# Recognition of the RBM15 RRM domain by an antibody Fv

The target was the RRM domain of mouse RNA-binding protein 15 (RBM15): KTLKISELGSQLSDEAVEDGLFHEFKRFGDVSVKISHLSGSGSGDERVAFVNFRRPEDARAAKHARGRLVLYDRPLKIEAVYV

The starting binder was an antibody Fv with these heavy and light variable domains: VH: QVQLQQSGPRLVRPSQTLSLTCAISGDSITSTDVSWSWIRQSPSRGLEWLGNTYYDEEWYNDYAVSVKSRITVNPDTSRNQFTLQLNSVTPEDTALYYCARKIVEAKGYLKSYFDYWGQGTLVTVSS VL: QSALTQPASVSGSPGQSITISCTGTSSLIGDVNLLNWYQQHPDKAPKVLLYEVSKRPSGVSSRFSGSKSGNTASLTISGLQAEDQADYHCSSPTPGQSTVFGGGTKLTVL

Backbone model:
């Protein structure tokens, strides 16, 4: 039910990433967004975002729509997260 | 060197379709990390982005809300060009039309600006 | 109206510094660093002057600088020259896949 978004770069604030991803993914269903800063990143601030869907089918629809999902002209790198 | 050469009629009657072509040299319309846009300029509205076409494993378009119901931007890979079609024009569509390349990403950095522009085509919509 | 607001005109004398403002929203200015400035001389297409708020492409004079505070970006031209007389446009990508331009500012060099 969770998608991991990576390769977010450093040009956007955490708020811009959270707000942008929420609006991009809310069309697939109920969603929440959380930013995580990777510790131990060697060359700069590296971030990932977790997009958590209430319904698994909505997460699947969003994942398979990759290539049309962008944030400020950057195509999103989307991976499913299994716990 | 990248050059964008525009062509198309300069006078269009109300209710008809405005059609313009942008020929690309020095780059390929299927190049990654760029997109191909139409932008117009008028004294009353300034610069106004209309829409684009771009290739990322398949073709995509994005259109401005103000014209989305009337606009089509099509690539033509065999001629390395792209077109603007704007249907049902009114005198409010009178403007100087530009095609432009937008650089979107370079070397892992997002760049989001128009680096090459066509020469411009003044289109008048009038009876 | 554009979501990016610029003054319609500004003026200055040679050698002085002037600033052109561009006011928008958090998604266009405050929370991102993607705002661009274009210079447009009469009868010519716009040319990028600054990108990412303050970065200069190769060939752009260091007299042009950019900054932002809150939801307002600023283009500053120091050592004003006659050749700087032009229209100036701010622009930003949206969170979606469109682009917004400011209304433009006509700079007159007195």
């Amino acid at each position: 039910k969770t998608l991991k978004i990576s390769e977010l770069g450093s040009q956007l604030s955490d708020e811009a990433v959270e707000d942008g991803l929420f609006h991009e993914f809310k069309r697939f269903g109920d969603v929440s967004v959380k930013i995580s800063h990777l510790s131990g990143s060697g060359s700069g601030d590296e971030r990932v975002a977790f997009v958590n869907f209430r319904r698994p089918e909505d997460a699947r629809a969003a994942k398979h729509a990759r290539g049309r999902l962008v944030l400020y002209d950057r195509p999103l790198k989307i991976e499913a997260v299994y716990v | 060197q990248v050059q964008l050469q525009q062509s198309g009629p300069r006078l269009v009657r109300p209710s008809q379709t405005l059609s313009l072509t942008c020929a690309i040299s020095g780059d390929s319309i299927t190049s990654t990390d760029v997109s191909w846009s139409w932008i117009r300029q008028s004294p009353s509205r300034g610069l106004e982005w209309l829409g684009n076409t771009y290739y990322d494993e398949e073709w995509y378009n994005d259109y401005a809300v103000s014209v989305k119901s009337r606009i089509t931007v099509n690539p033509d890979t065999s001629r390395n060009q792209f077109t603007l079609q704007l249907n049902s024009v009114t005198p409010e569509d009178t403007a100087l039309y530009y095609c432009a390349r937008k650089i979107v990403e370079a070397k892992g950095y997002l760049k989001s600006y128009f680096d090459y522009w066509g020469q411009g085509t003044l289109v008048t919509v009038s009876s | 109206q554009s979501a990016l607001t610029q003054p319609a005109s500004v003026s200055g004398s040679p050698g002085q510094s002037i600033t052109i403002s561009c006011t928008g929203t958090s998604s266009l200015i405050g929370d991102v660093n993607l705002l661009n400035w274009y210079q447009q001389h009469p009868d010519k297409a716009p040319k990028v002057l600054l990108y990412e708020v303050s970065k200069r492409p190769s060939g752009v004079s260091s007299r042009f600088s950019g900054s932002k505070s809150g939801n307002t970006a600023s283009l500053t031209i120091s050592g004003l020259q006659a050749e700087d007389q032009a229209d100036y446009h701010c622009s930003s990508p949206t969170p979606g896949q469109s682009t917004v331009f400011g209304g433009g500012t006509k700079l007159t060099v007195l």

The modelled site consisted mainly of target loops, one bearing Gln11, Leu12 and Ser13 and another bearing Tyr72, Asp73 and Arg74. The light chain lay along the first and around Tyr72, while the third heavy-chain binding loop, CDR-H3, faced Asp73 and Arg74.

Binder residues are marked heavy or light, and unmarked residues belong to the target. Numbering runs sequentially along each chain and follows no antibody scheme. All structures and outcomes came from prediction, and none was confirmed by experiment. Each trial was made from, and compared with, the best design so far, called the parent sequence.

## Around Gln11 and the Tyr72 to Arg74 loop

Trial 1 introduced heavy V104Y in CDR-H3, where the valine rested against Asp73. The substitution was computed to be neutral. The tyrosine only grazed Arg68 and Asp73, so the larger side chain apparently found room without gaining a useful contact.

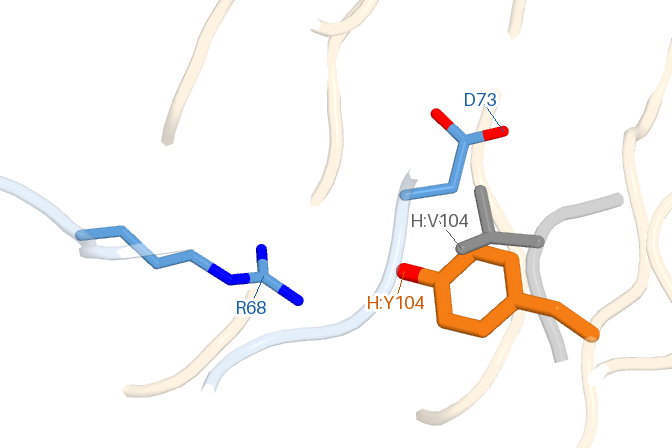
Heavy V104Y is shown near Arg68 and Asp73, with the old side chain in gray, the new one in orange and target residues in blue. Only one of the repeated predictions is pictured each time, with dashes for its possible hydrogen bonds; the text counts only contacts that most of the models share.

In trial 2, light E52R reversed the charge of a CDR-L2 glutamate that was hydrogen-bonded to Gln11. The computed result was essentially unchanged. The arginine hardly reached Gln11, which also lost its contacts with light Asn33 and light Leu34. A new hydrogen bond from light Gln97 to Glu24 may have compensated.

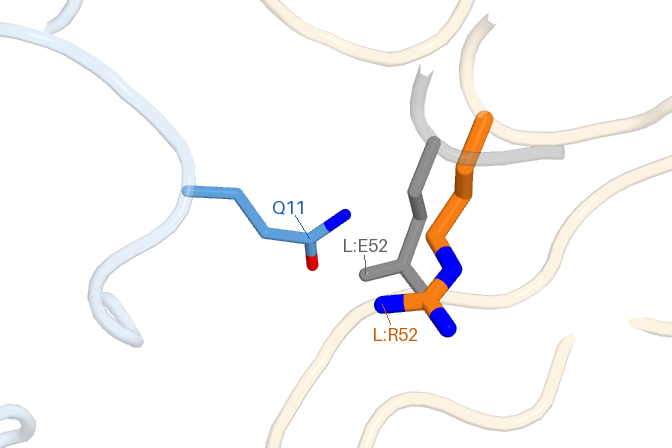
Light E52R is shown with target Gln11.

Light Val32 in CDR-L1 sat against Leu12 and Tyr72, and trial 3 enlarged it with V32Y. This was computed to be unfavorable. The variant could not be placed reliably on the target, plausibly because a space suited to valine could not take an aromatic ring.

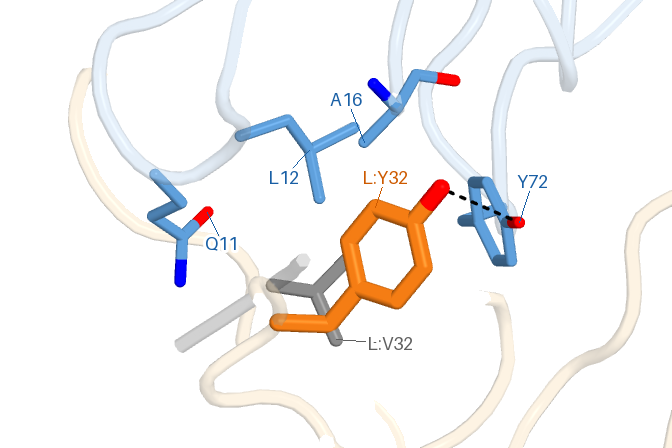
Light V32Y is shown with target Gln11, Leu12, Ala16 and Tyr72.

Trial 4, heavy V104Y+E105Y, replaced both the valine beside Asp73 and a glutamate that formed a salt bridge with Arg74. Together they were computed to be neutral. Heavy Tyr104 kept the contact with Asp73, while heavy Tyr105 merely brushed Arg74, suggesting that the salt bridge was dispensable.

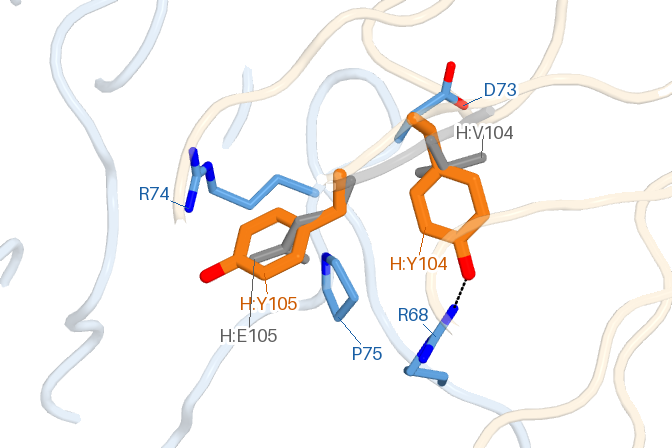
Heavy V104Y+E105Y is shown with target Arg68, Asp73, Arg74 and Pro75.

Heavy S112H, in trial 5, exchanged a CDR-H3 serine that was hydrogen-bonded to Asp73. The computed effect was unfavorable, and no dependable binding geometry emerged. Histidine can also form hydrogen bonds, but its rigid ring may have fitted poorly where the small hydroxyl had been.

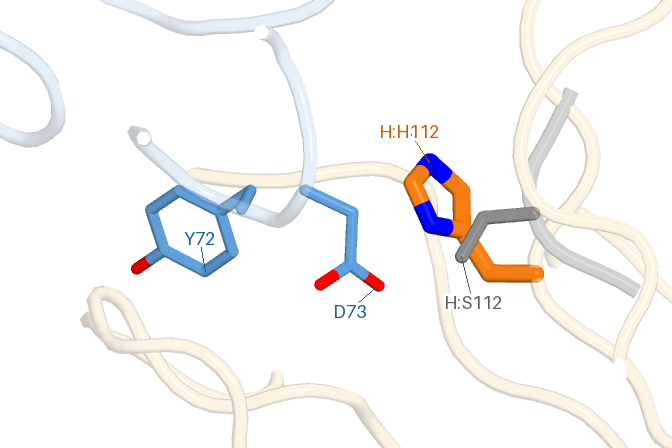
Heavy S112H is shown with target Tyr72 and Asp73.

Trial 6 made heavy E105W, again removing the glutamate paired with Arg74. It was computed to make little difference. The indole lay against Arg74, although heavy Tyr60 left Gly67 and the light chain lost some contact with Gln11. Since both aromatic replacements were tolerated, this position probably did not need a charge.

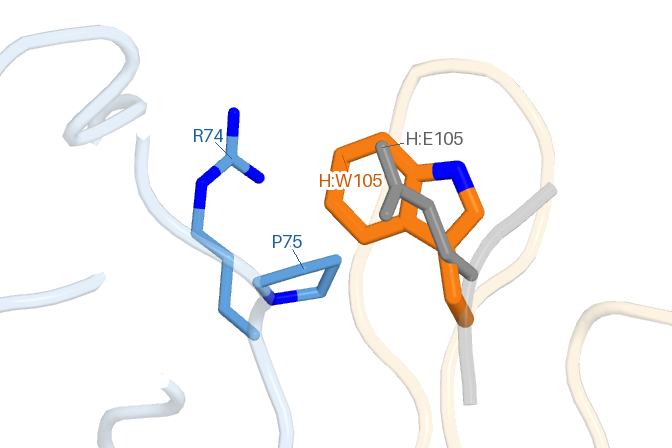
Heavy E105W is shown with target Arg74 and Pro75.

Another CDR-H3 salt bridge joined heavy Lys102 to Asp73. Shortening the lysine with K102A, in trial 7, was computed to be unfavorable and left the arrangement of the complex uncertain. Alanine offers a carboxylate neither a countercharge nor a side-chain hydrogen bond, and this ion pair seemed to matter more than the one at Arg74.

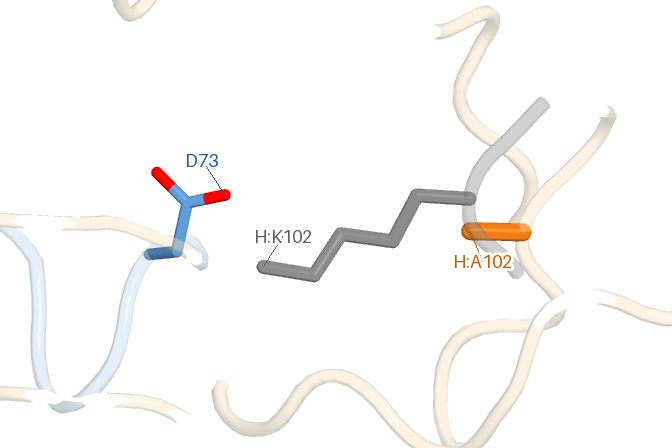
Heavy K102A is shown with target Asp73.

## The light chain beside the target helix

Trial 8 applied light D31N to a parent sequence that was still the starting design. This CDR-L1 aspartate made backbone hydrogen bonds with Ser13 and touched Ala16, close to the acidic Glu15 and Asp19. The substitution was computed to be favorable and became part of the parent sequence.

Light Asn31 preserved the contacts with Ser13 and Ala16. Elsewhere, light Gly96 gained a backbone hydrogen bond with Asp73, while light Asn33 and light Leu34 lost their hold on Gln11. The likeliest benefit was relief of repulsion, because asparagine has nearly the shape of aspartate without its charge.

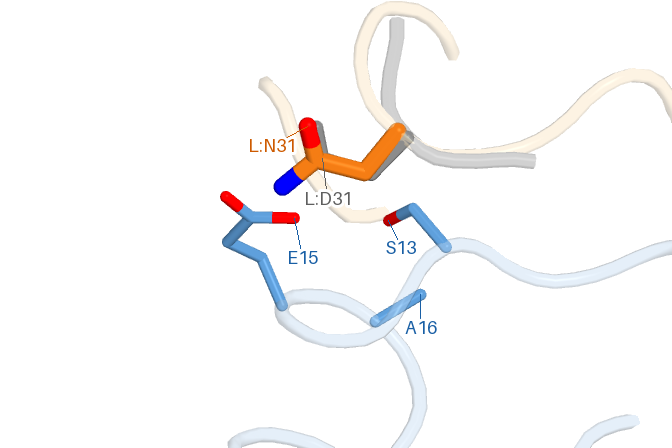
Light D31N is shown with target Ser13, Glu15 and Ala16.

In trial 9, light P95W replaced a CDR-L3 proline that touched Gly20 and Tyr72 and shared a backbone hydrogen bond with the latter. The outcome was computed to be unfavorable. Tryptophan kept the packing and reached His23, but the backbone bond disappeared, as did that between light Gly96 and Asp73. Proline may have held the loop in a shape worth more than the added surface.

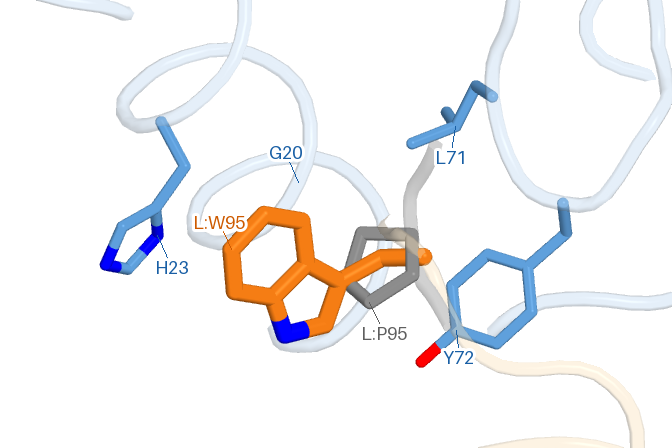
Light P95W is shown with target Gly20, His23, Leu71 and Tyr72.

## Where both chains met Gln11, Tyr72 and Asp73

Trial 10 combined heavy S112Y + light E52Q. The serine was hydrogen-bonded to Asp73, whereas the glutamate now only skimmed Gln11. The pair was computed to be strongly unfavorable, with no trustworthy model of the complex. Crowding by a ring at heavy 112 would agree with the histidine result, although the two substitutions were not separated.

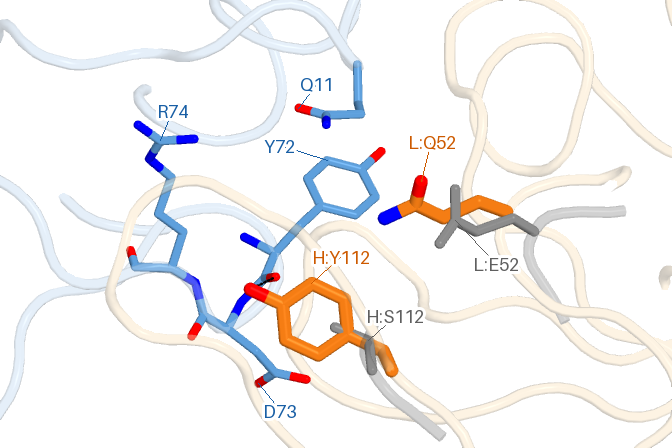
Heavy S112Y + light E52Q is shown with target Gln11, Tyr72, Asp73 and Arg74.

Heavy K102S + light L34V, in trial 11, shortened both the lysine paired with Asp73 and a CDR-L1 leucine lying against Tyr72. A strongly unfavorable effect was computed, and the binder took up no well-defined position. Loss of the salt bridge probably contributed, but the share due to the smaller light-chain residue remained unknown.

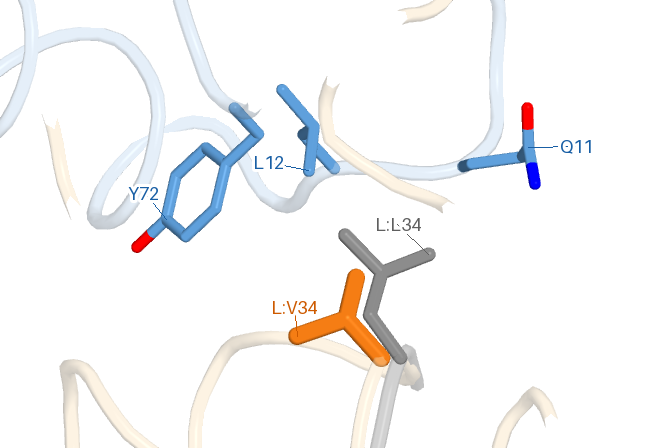
Light L34V is shown laid onto the parent's pose, with target Gln11, Leu12 and Tyr72.

Trial 12 made heavy Y109M + light G96E, at a tyrosine touching Gln11 and a glycine whose backbone bonded to that of Asp73. The combination was computed to be neutral. Methionine maintained the Gln11 contact, while the glutamate found no lasting partner. Heavy Glu105 lost its salt bridge, but heavy Ala106 reached Pro75 and light Asn31 bonded to Glu15, so gains and losses may have balanced.

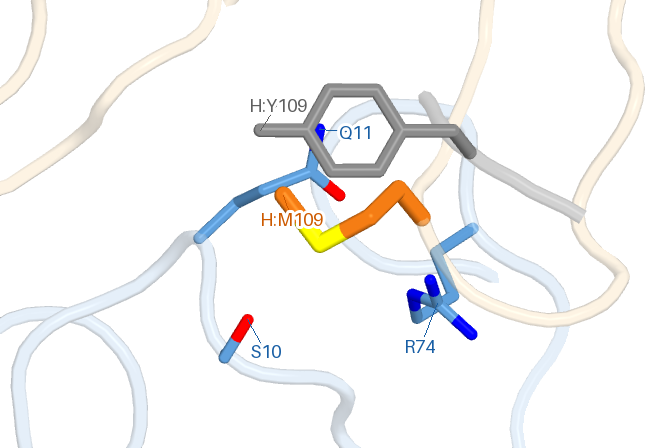
Heavy Y109M is shown with target Ser10, Gln11 and Arg74.

Light Thr94 made only glancing contact with Tyr72, and trial 13 removed its methyl group with T94S. This was computed to be unfavorable. Serine touched Tyr72 just as lightly, so the direct contact did not explain the result. The backbone bond from light Gly96 to Asp73 was lost, hinting that the branched threonine helped to shape CDR-L3.

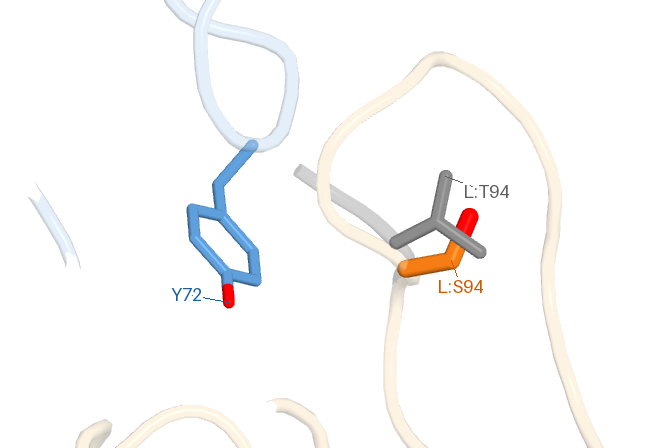
Light T94S is shown with target Tyr72.

In trial 14, light P93Y replaced the neighboring proline, which nestled against Tyr72. The substitution was computed to be highly unfavorable. No reliable contacts could be assigned, but a tyrosine could have crowded Tyr72 or altered the conformation of the loop.

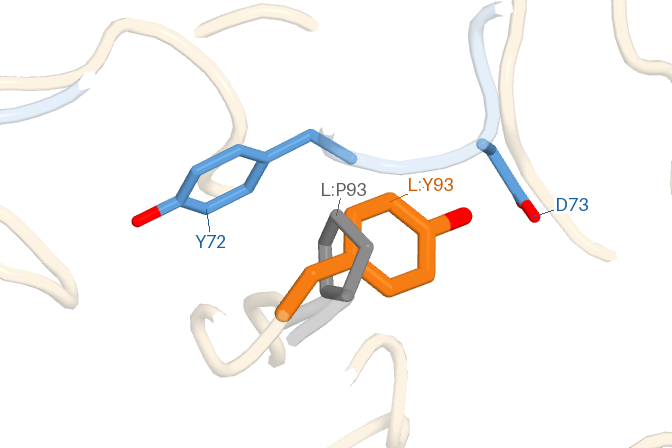
Light P93Y is shown with target Tyr72 and Asp73.

Trial 15 tested heavy K102H at the lysine that lay against Asp73 and paired with its charge. The computed outcome was unfavorable, and the binding geometry was unresolved. Histidine is shorter than lysine and mostly uncharged at neutral pH, so it probably could not sustain the salt bridge.

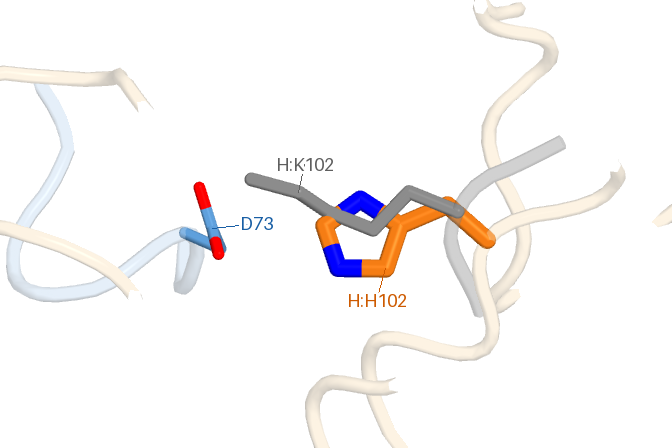
Heavy K102H is shown with target Asp73.

Trial 16 joined heavy K102A + light T94S, altering the partner of Asp73 and the threonine at the edge of Tyr72. Together they were computed to be strongly unfavorable, and the Fv could not be positioned with confidence. Each had been unfavorable alone, the alanine in the starting design, so their costs appeared to accumulate.

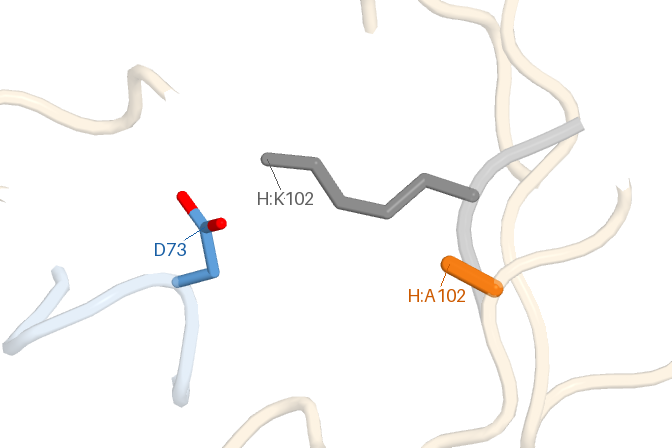
Heavy K102A is shown with target Asp73.

## CDR-H3 along Asp73 and Arg74

Heavy Leu110 leaned on Arg74 and made a backbone hydrogen bond to Gln11. Its replacement in trial 17, L110D, was computed to be favorable, and it joined light D31N in the parent sequence.

The aspartate made only faint contact with Arg74. Light Asn33 and light Leu34 regained Gln11, while heavy Tyr109 left it and some packing on Tyr72 and Asp73 was lost. A negative charge near arginine may have helped, but no salt bridge was modelled, and the contacts did not clearly account for the gain.

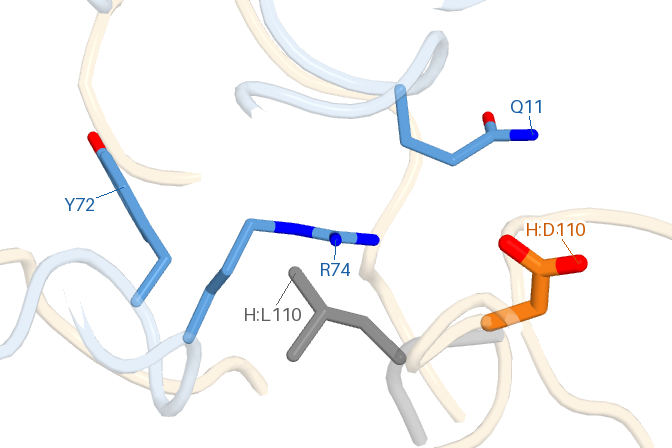
Heavy L110D is shown with target Gln11, Tyr72 and Arg74.

Trial 18, heavy V104Y+S112Q, changed two residues that touched Asp73, the serine also through a hydrogen bond. The pair was computed to be favorable and was retained.

Heavy Tyr104 now hydrogen-bonded to Asp73 and lay against both it and Arg74, while heavy Gln112 bonded to the backbone of Tyr72. Heavy Glu105 gained a backbone hydrogen bond to Arg74 and heavy Lys107 met Glu7, although heavy Asp62 came near the like charge of Asp73. A flexible glutamine may have fitted where rings had not. Heavy V104Y had been neutral in the starting design, but neither substitution was tested alone in this parent sequence, so the credit belonged to the pair.

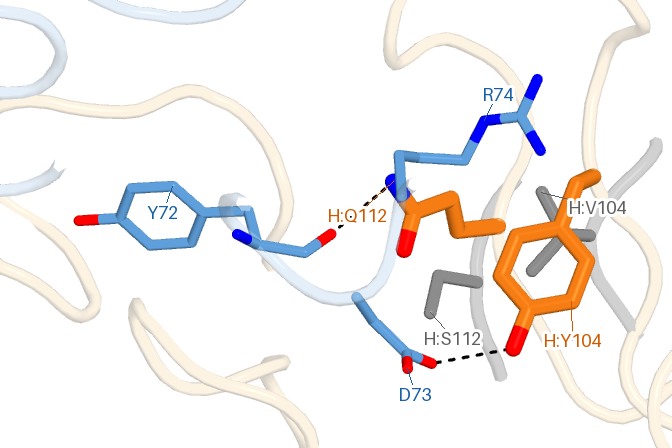
Heavy V104Y+S112Q is shown with target Tyr72, Asp73 and Arg74.

## The interface as a whole

The best design carried heavy V104Y+L110D+S112Q and light D31N: VH: QVQLQQSGPRLVRPSQTLSLTCAISGDSITSTDVSWSWIRQSPSRGLEWLGNTYYDEEWYNDYAVSVKSRITVNPDTSRNQFTLQLNSVTPEDTALYYCARKIYEAKGYDKQYFDYWGQGTLVTVSS VL: QSALTQPASVSGSPGQSITISCTGTSSLIGNVNLLNWYQQHPDKAPKVLLYEVSKRPSGVSSRFSGSKSGNTASLTISGLQAEDQADYHCSSPTPGQSTVFGGGTKLTVL

It was computed to be far more favorable than the start, and its interface was predicted with moderate confidence. In this model, heavy Asp110 hydrogen-bonded to Gln11, and heavy Tyr109 lay among Leu8, Leu12, Leu71, Tyr72 and Arg74.

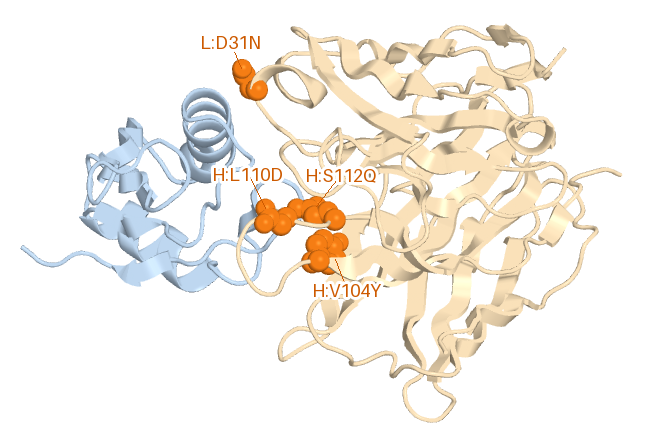
The final complex is shown with the target in pale blue, the binder in pale orange and side chains that differ from the start as orange spheres.

The predictions favored a binder that enclosed Tyr72 and paired Asp73 with a lysine at heavy 102. Around Tyr72, they favored keeping the aliphatic light Val32 and light Leu34, along with the proline, threonine and proline at light 93 to 95. Near the acidic Glu15 and Asp19, a neutral amide was preferred at light 31. In CDR-H3, the preference was for aspartate over leucine at heavy 110, and for tyrosine at heavy 104 together with glutamine at heavy 112. Heavy 105 and light 52 each tolerated quite different side chains.

The predictions argued against replacing heavy Lys102, placing an acid at light 31 or trimming light Thr94. They also disfavored aromatic rings at light 32, 93 and 95 and at heavy 112, where the binder fitted closely around Tyr72 and Asp73.